Side-chain choices in a nanobody against a bacterial DUF4325 domain-containing protein

The target, a bacterial DUF4325 domain-containing protein: MSKIDISKDFSEYPAGRYRVDGEYSGEVFREDLLVPNLLKSDVVEIVFDGSMGYGSSFLEEAFGGLVRLGKFTKEILHQKLSLKYKEDPYLIEEVWHYIDSAKVQA

The starting nanobody: QVQLQESGGGLVQPGGSLRLSCAASGFTFSSHWMYWVRQAPEKGLEWVSTITHDGRTTYYKDSVKGRFTVSRDNAKNTLYLQMNSLKPEDAAQYYCAKEEGFLGVEYITSESRGQGTQVTVSS

Computed backbone of the complex, before any changes:
Amino acid sequence: MSKIDISKDFSEYPAGRYRVDGEYSGEVFREDLLVPNLLKSDVVEIVFDGSMGYGSSFLEEAFGGLVRLGKFTKEILHQKLSLKYKEDPYLIEEVWHYIDSAKVQA
Amino acid sequence: QVQLQESGGGLVQPGGSLRLSCAASGFTFSSHWMYWVRQAPEKGLEWVSTITHDGRTTYYKDSVKGRFTVSRDNAKNTLYLQMNSLKPEDAAQYYCAKEEGFLGVEYITSESRGQGTQVTVSS
Repeated sequence: MSKIDISKDFSEYPAGRYRVDGEYSGEVFREDLLVPNLLKSDVVEIVFDGSMGYGSSFLEEAFGGLVRLGKFTKEILHQKLSLKYKEDPYLIEEVWHYIDSAKVQA
Repeated sequence: QVQLQESGGGLVQPGGSLRLSCAASGFTFSSHWMYWVRQAPEKGLEWVSTITHDGRTTYYKDSVKGRFTVSRDNAKNTLYLQMNSLKPEDAAQYYCAKEEGFLGVEYITSESRGQGTQVTVSS
């Protein structure tokens, strides 16, 4: 089991979709933190508390983008990801929606 | 039958370099993501690096990023790990492994990896 505390390990101000949008974008979070932790551990806990908020582009690219890579199915992500956000548990439902609706990109 | 044969290990001093090779056969190498993993004495299997089937994307454990480079030659069915600036903490038995449908070190078994090659780092 590994843990990512977004505010401490990445940014208090995550924003943007792609790497060209900034160093704290969804693509950067996915490639530099999410995928490496998913590769090394059977369960990855992600703590959302402590950051100033999350835009839909950040969340969709980070989490929907996992499915688009073609090696993390939504079924396996439900087993490997543990998403925690005490202050806004409805955002966790939004993240699962992005995972569940994303499709493998050809 | 999936067959993986690691080579290129040895004894080096801290700061030294080694290049590991993994010869693959018995499956369509160019269709699979490949792993480098390692195991030190009294420790579990540890993920080191992953490369996509086409070689375009690489992923690294934080402690080796910038020092290790994974690559592949799909025409030769061979996976490589260039290890630079080696540290005593890098000493381990190194294995290449084939993906087993789902990604993650927890899916790697003795049947999905080679027998390994030993890397020893000491002064």

The site is a largely helical patch of the target, where hydrophobic Val35, Pro36, Leu39 and Ile76 lie among charged residues such as Glu31, Lys71 and Lys80. The nanobody meets it with all three binding loops, CDR1 to CDR3, and part of its framework. Numbering runs sequentially along each chain, without an antibody scheme.

Every structure and binding outcome here is a computer prediction, not a measurement. Mutations are always in the nanobody, and each variant is built on and compared with the baseline, the best design so far.

Gly104 in CDR3 grazes target Leu38 and Leu39. What happens to binding on mutating glycine 104 to glutamine?

Result: Predicted binding decreases sharply, and no reliable complex emerges. The loop may need glycine's small size or unusual backbone freedom this close to the target.

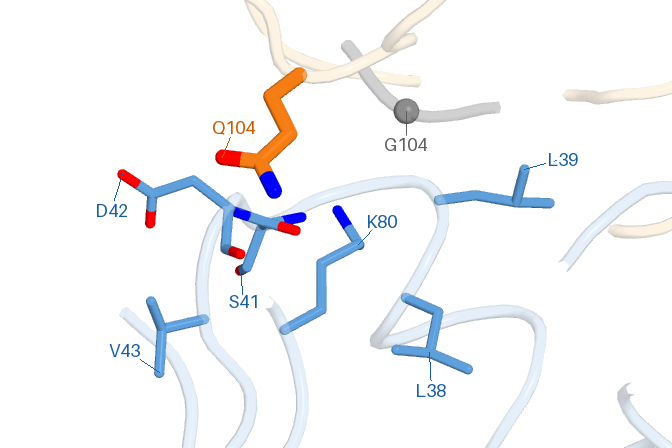
Glycine 104 to glutamine is shown near target Leu38 and Leu39, with the old residue gray, the new one orange and the target blue. These views use one predicted model apiece and draw its polar contacts as dashes; the text follows the consensus of the predictions, so the two can differ.

Tyr59 in CDR2 hydrogen-bonds to target Glu31 and lies against Glu31, Val35 and Leu39. Is the tyrosine 59 to leucine variant expected to gain or lose affinity?

Result: It is expected to lose a great deal, and its placement is uncertain. Leucine remains hydrophobic but lacks the broad ring and hydroxyl that probably suit this partly polar surface.

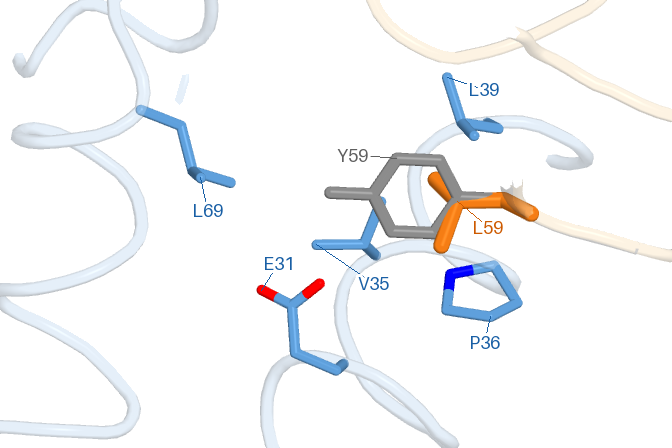
Tyrosine 59 to leucine appears with target Glu31, Val35 and Leu39.

Thr57 in CDR2 only brushes target Glu31. In which direction, if any, does threonine 57 to serine move binding?

Result: No clear change is predicted, and the baseline stays. Serine brushes Glu31 just as lightly, suggesting that threonine's methyl group contributes little.

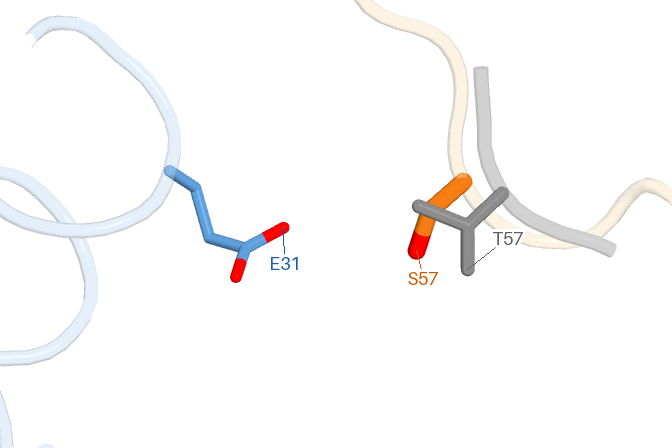
Threonine 57 to serine is drawn beside target Glu31.

Trp33 in CDR1 rests against target Lys71, while Glu106 in CDR3 contacts target Asp42 and forms a salt bridge with Lys80. Does combining tryptophan 33 to arginine with glutamate 106 to lysine enhance modelled affinity?

Result: No, predicted affinity is greatly diminished, with no dependable binding arrangement. Both mutations put positive charge near a target lysine, so either could cause repulsion.

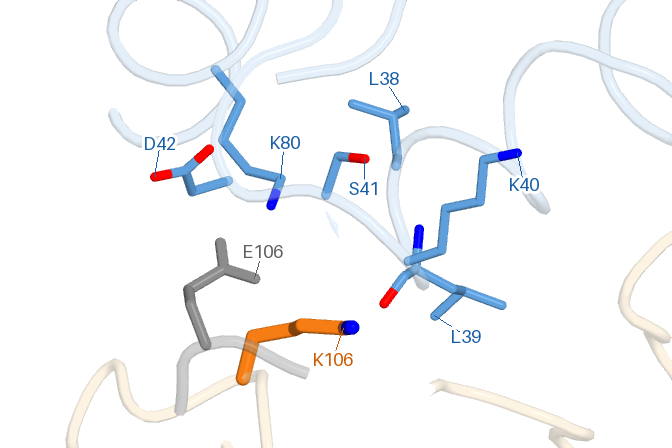
Glutamate 106 to lysine is shown with target Asp42 and Lys80.

Val105 in CDR3 shares a backbone-to-backbone hydrogen bond with target Leu39. Does valine 105 to isoleucine favor binding or disfavor it?

Result: It favors predicted binding, and this variant becomes the baseline. Ile105 keeps the hydrogen bond and also leans on target Lys40. Its extra carbon probably reaches the lysine's hydrocarbon stem, while valine-like branching preserves the backbone shape.

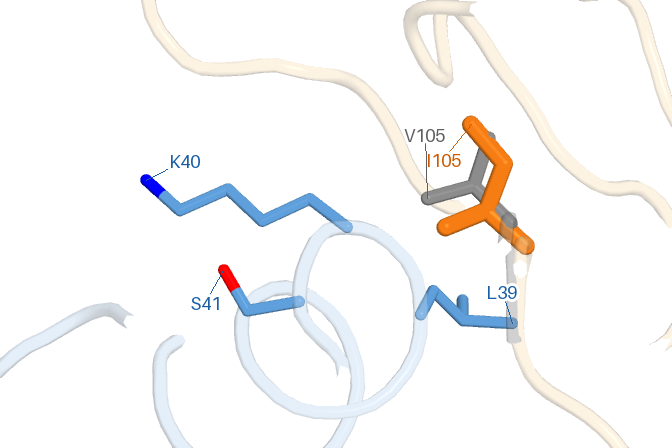
Valine 105 to isoleucine appears with target Leu39, Lys40 and Ser41.

Glu106 still meets target Asp42 and Lys80, and its CDR3 neighbor Tyr107 skims target Ile76. Is binding worse or better with glutamate 106 to alanine plus tyrosine 107 to asparagine?

Result: Much worse in the prediction, which yields no convincing complex. Alanine cannot form the salt bridge and asparagine has no aromatic ring, and either loss might be responsible.

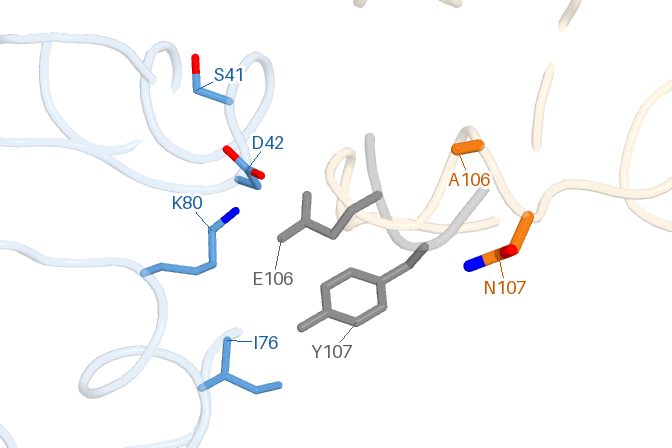
Glutamate 106 to alanine and tyrosine 107 to asparagine are drawn with target Asp42, Ile76 and Lys80.

In this baseline, Tyr59 touches target Pro36 as well as Glu31, Val35 and Leu39, and Phe102 in CDR3 covers target Thr73 and Ile76. What happens with tyrosine 59 to isoleucine plus phenylalanine 102 to glutamine?

Result: Computed binding decreases steeply, leaving the pose in doubt. Losing the tyrosine may be enough, as the leucine variant suggests, though a polar glutamine against Ile76 could add to the cost.

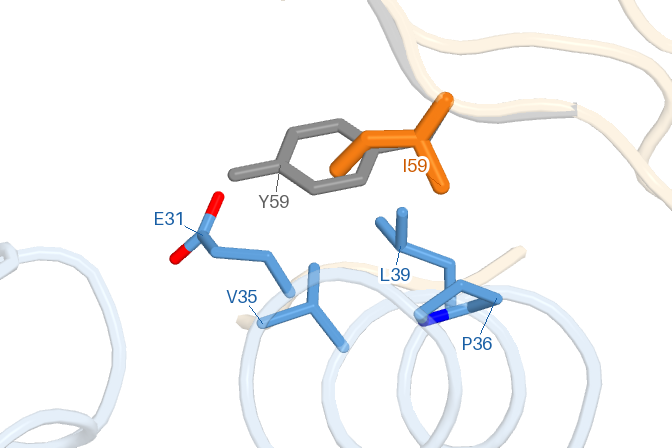
Tyrosine 59 to isoleucine is shown with target Glu31, Val35, Pro36 and Leu39.

Tyr107 has only its glancing contact with target Ile76. Is the tyrosine 107 to aspartate variant predicted to gain or lose affinity?

Result: It is predicted to lose heavily, and no trustworthy pose is found. So slight a contact does not explain the loss. The mutation may instead disturb how CDR3 folds.

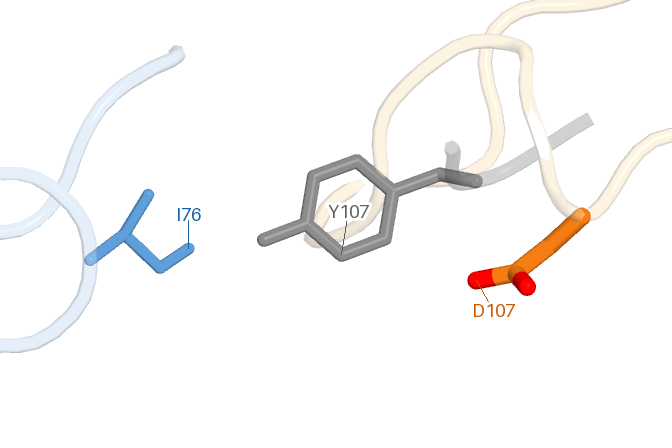
Tyrosine 107 to aspartate appears near target Ile76.

Ile105 bonds to the backbone of target Leu39 and leans on Lys40. Which way does binding move with isoleucine 105 to asparagine?

Result: Downward. Modelled binding deteriorates severely, without a reliable pose. Asparagine has the same backbone groups, so the loss suggests that a branched hydrophobic side chain helps seat this segment.

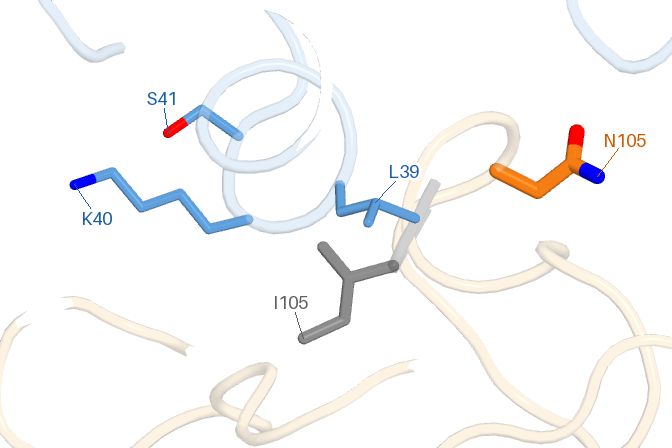
Isoleucine 105 to asparagine is drawn with target Leu39, Lys40 and Ser41.

Phe102 lies against target Thr73 and Ile76, whereas Ser110, also in CDR3, has no lasting target contact. Does phenylalanine 102 to isoleucine with serine 110 to glycine enhance computed affinity?

Result: Yes, predicted affinity is greatly enhanced, and both mutations enter the baseline. Ile102 retains only the Ile76 contact, and Gly110 has no steady partner, so added contacts at these positions do not explain the gain. Isoleucine may fit better, or glycine may relax the loop, but neither effect is isolated.

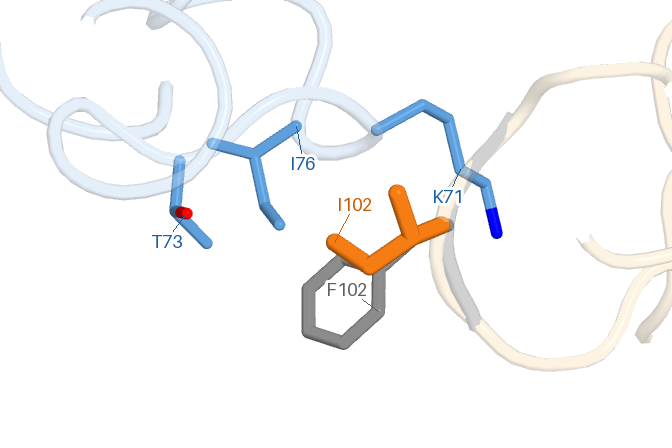
Phenylalanine 102 to isoleucine is shown with target Lys71, Thr73 and Ile76.

Tyr107 still just reaches target Ile76. Does tyrosine 107 to phenylalanine favor binding or disfavor it?

Result: It strongly disfavors predicted binding, and the complex becomes uncertain. Only a hydroxyl is removed, and the target contacts do not show why it matters in this version of the loop.

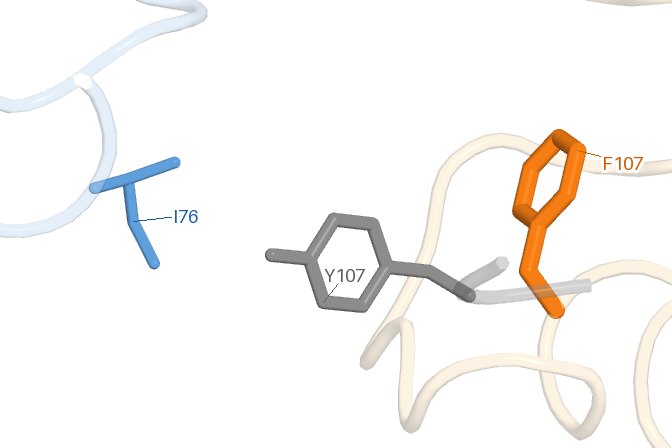
Tyrosine 107 to phenylalanine appears beside target Ile76.

Ile102 sits against target Ile76, and Glu106 meets target Asp42 and Lys80. Is binding worse or better with isoleucine 102 to tyrosine plus glutamate 106 to proline?

Result: It is expected to be far worse, with no credible pose. Proline removes the charge and restricts the backbone, while tyrosine may be too bulky. Their shares cannot be separated.

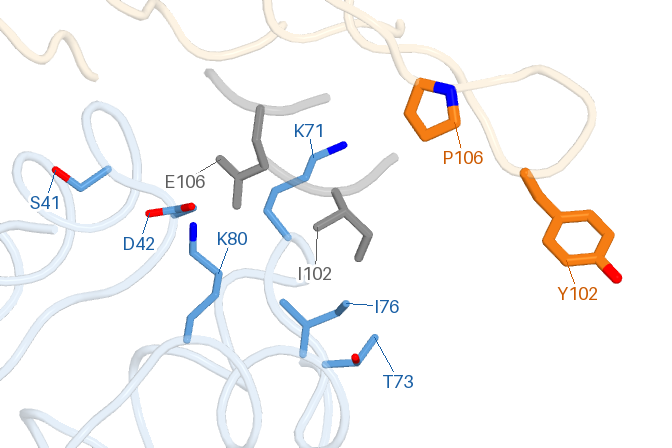
Isoleucine 102 to tyrosine and glutamate 106 to proline are drawn with target Asp42, Ile76 and Lys80.

Glu106 pairs with target Lys80 while touching Asp42. What happens with glutamate 106 to alanine alone?

Result: Predicted binding drops heavily, and the nanobody has no assured placement. This isolates the glutamate side chain as important, most plausibly for its salt bridge.

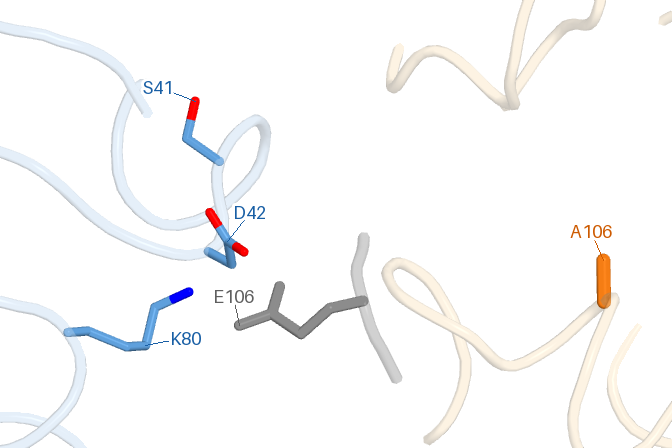
Glutamate 106 to alanine is shown with target Ser41, Asp42 and Lys80.

Thr50 in CDR2 touches target Leu39, and Glu106 bridges to target Lys80. Is a variant with threonine 50 to isoleucine and glutamate 106 to tyrosine expected to gain or lose affinity?

Result: It is expected to lose much of its affinity, and no firm pose emerges. The missing negative charge could account for this, so the effect of Ile50 remains unknown.

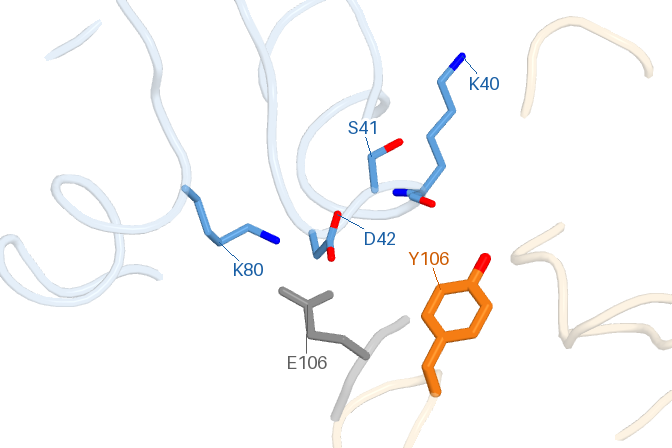
Glutamate 106 to tyrosine appears with target Asp42 and Lys80.

Tyr107 grazes target Ile76, and Gly110 makes no persistent target contact. In which direction does binding move with tyrosine 107 to phenylalanine plus glycine 110 to glutamate?

Result: Upward. Predicted binding improves, and both mutations join the baseline. Phe107 still only grazes Ile76, and Glu110 has no steady target partner, so these contacts offer no explanation. Since Phe107 fares badly with Gly110, Glu110 makes the difference in this pairing, perhaps through loop shape or overall charge.

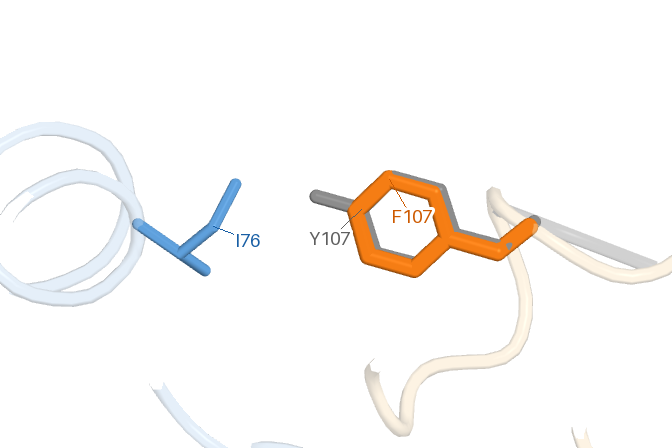
Tyrosine 107 to phenylalanine is drawn near target Ile76.

Tyr59 bonds to target Glu31 and covers Val35, Pro36 and Leu39, while Gly101 in CDR3 skims target Gly70 and Lys71. Does tyrosine 59 to arginine with glycine 101 to lysine enhance predicted affinity?

Result: No, computed affinity is much diminished, and the pose is unreliable. Arginine probably replaces the ring poorly, and the new lysine may crowd or repel target Lys71.

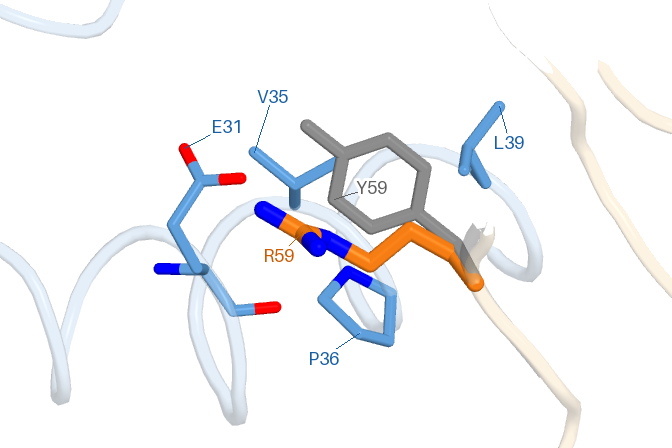
Tyrosine 59 to arginine is shown with target Glu31, Val35, Pro36 and Leu39.

Tyr59 holds those same contacts, and Ile102 rests on target Ile76. Does tyrosine 59 to asparagine with isoleucine 102 to threonine favor binding or disfavor it?

Result: The pair heavily disfavors modelled binding, leaving no convincing arrangement. Both side chains become smaller and more polar, probably weakening hydrophobic packing at one or both spots.

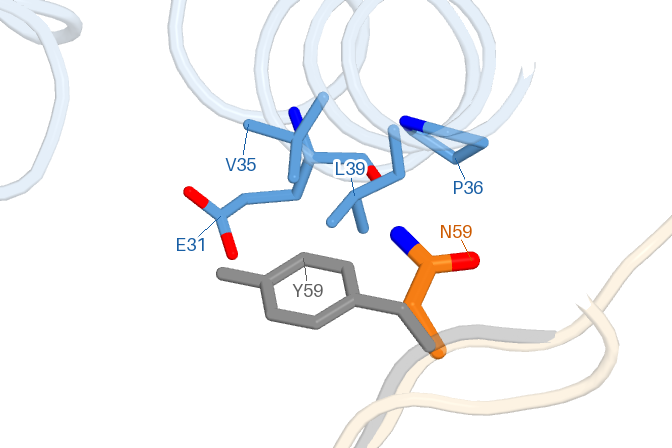
Tyrosine 59 to asparagine appears with target Glu31, Val35, Pro36 and Leu39.

Glu106 continues to touch target Asp42 and pair with Lys80. Is binding worse or better with glutamate 106 to aspartate?

Result: Far worse, according to the prediction. The nanobody adopts a different pose, in which Asp106 has no stable target contact. Aspartate keeps the charge but is one carbon shorter, suggesting that reach matters too.

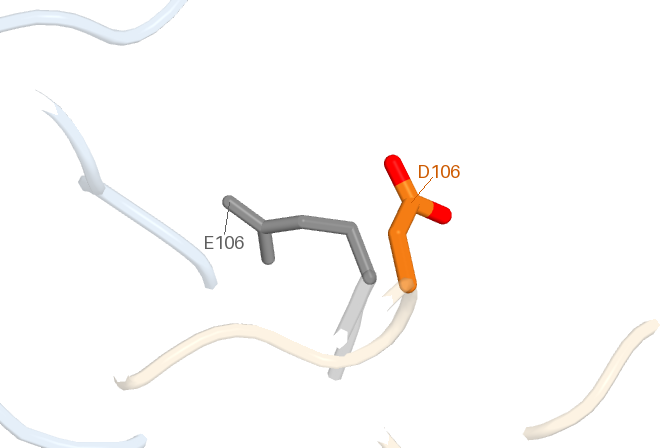
Glutamate 106 to aspartate is shown with the earlier nanobody overlaid on the variant's pose and no target residue drawn.

Trp33 lies against target Lys71. What happens to binding with tryptophan 33 to aspartate?

Result: Predicted binding decreases greatly, with no dependable complex. Although aspartate could in principle pair with lysine, this spot seems to prefer a broad aromatic face for the lysine to lie along.

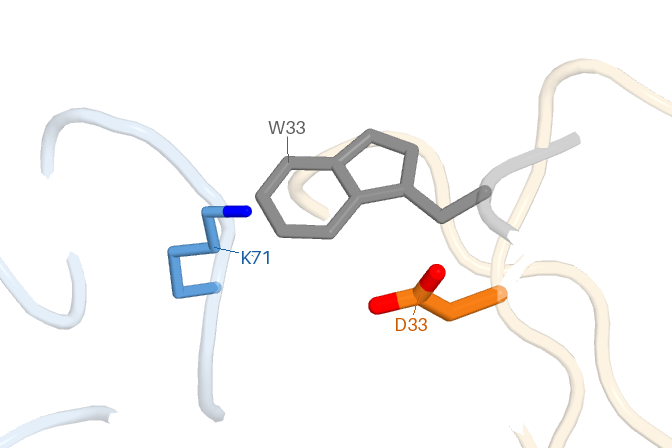
Tryptophan 33 to aspartate is drawn with target Lys71.

The best design overall: QVQLQESGGGLVQPGGSLRLSCAASGFTFSSHWMYWVRQAPEKGLEWVSTITHDGRTTYYKDSVKGRFTVSRDNAKNTLYLQMNSLKPEDAAQYYCAKEEGILGIEFITEESRGQGTQVTVSS

It differs from the start by carrying Ile102, Ile105, Phe107 and Glu110. Its predicted binding is far better, and its interface is modelled with confidence.

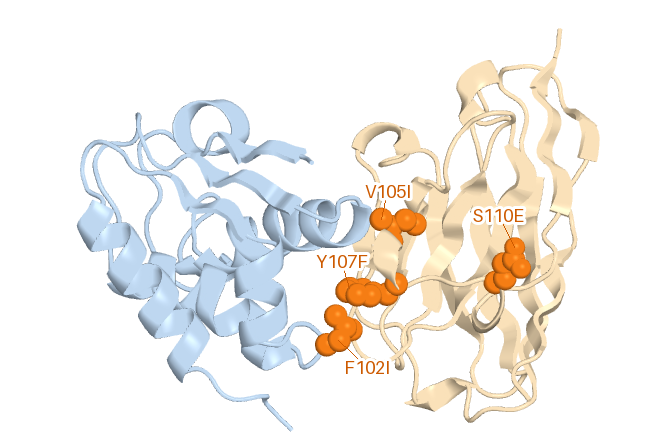
The whole final complex shows the target in pale blue and the nanobody in pale orange, with side chains that differ from the start as orange spheres.

The predictions favor a binder that surrounds target Leu39, here with nanobody Tyr35, Trp47, Thr50, Tyr59 and Leu103. Target Lys71 is met by nanobody Trp33 and Leu103 and by a salt bridge from Glu99. Backbone hydrogen bonds tie CDR3 down, from Leu103 to target Lys71 and from Ile105 to target Leu39.

Among the nanobody side chains compared, the predictions prefer tryptophan at 33, tyrosine at 59 for its ring and its bond to target Glu31, and glutamate at 106, with the charge and length to reach target Lys80. They also favor glycine at 104 and isoleucine at 105. Isoleucine at 102 appears to suit target Ile76, though its benefit is never isolated. Positions 107 and 110 are best judged together, despite having little or no contact with the target.

The changes to avoid, on these predictions, are removing the rings at 33 or 59, shortening or neutralizing Glu106, adding bulk at 104 and making 105 polar. Positive charge facing the target's lysines also looks unfavorable, although that evidence comes only from paired mutations.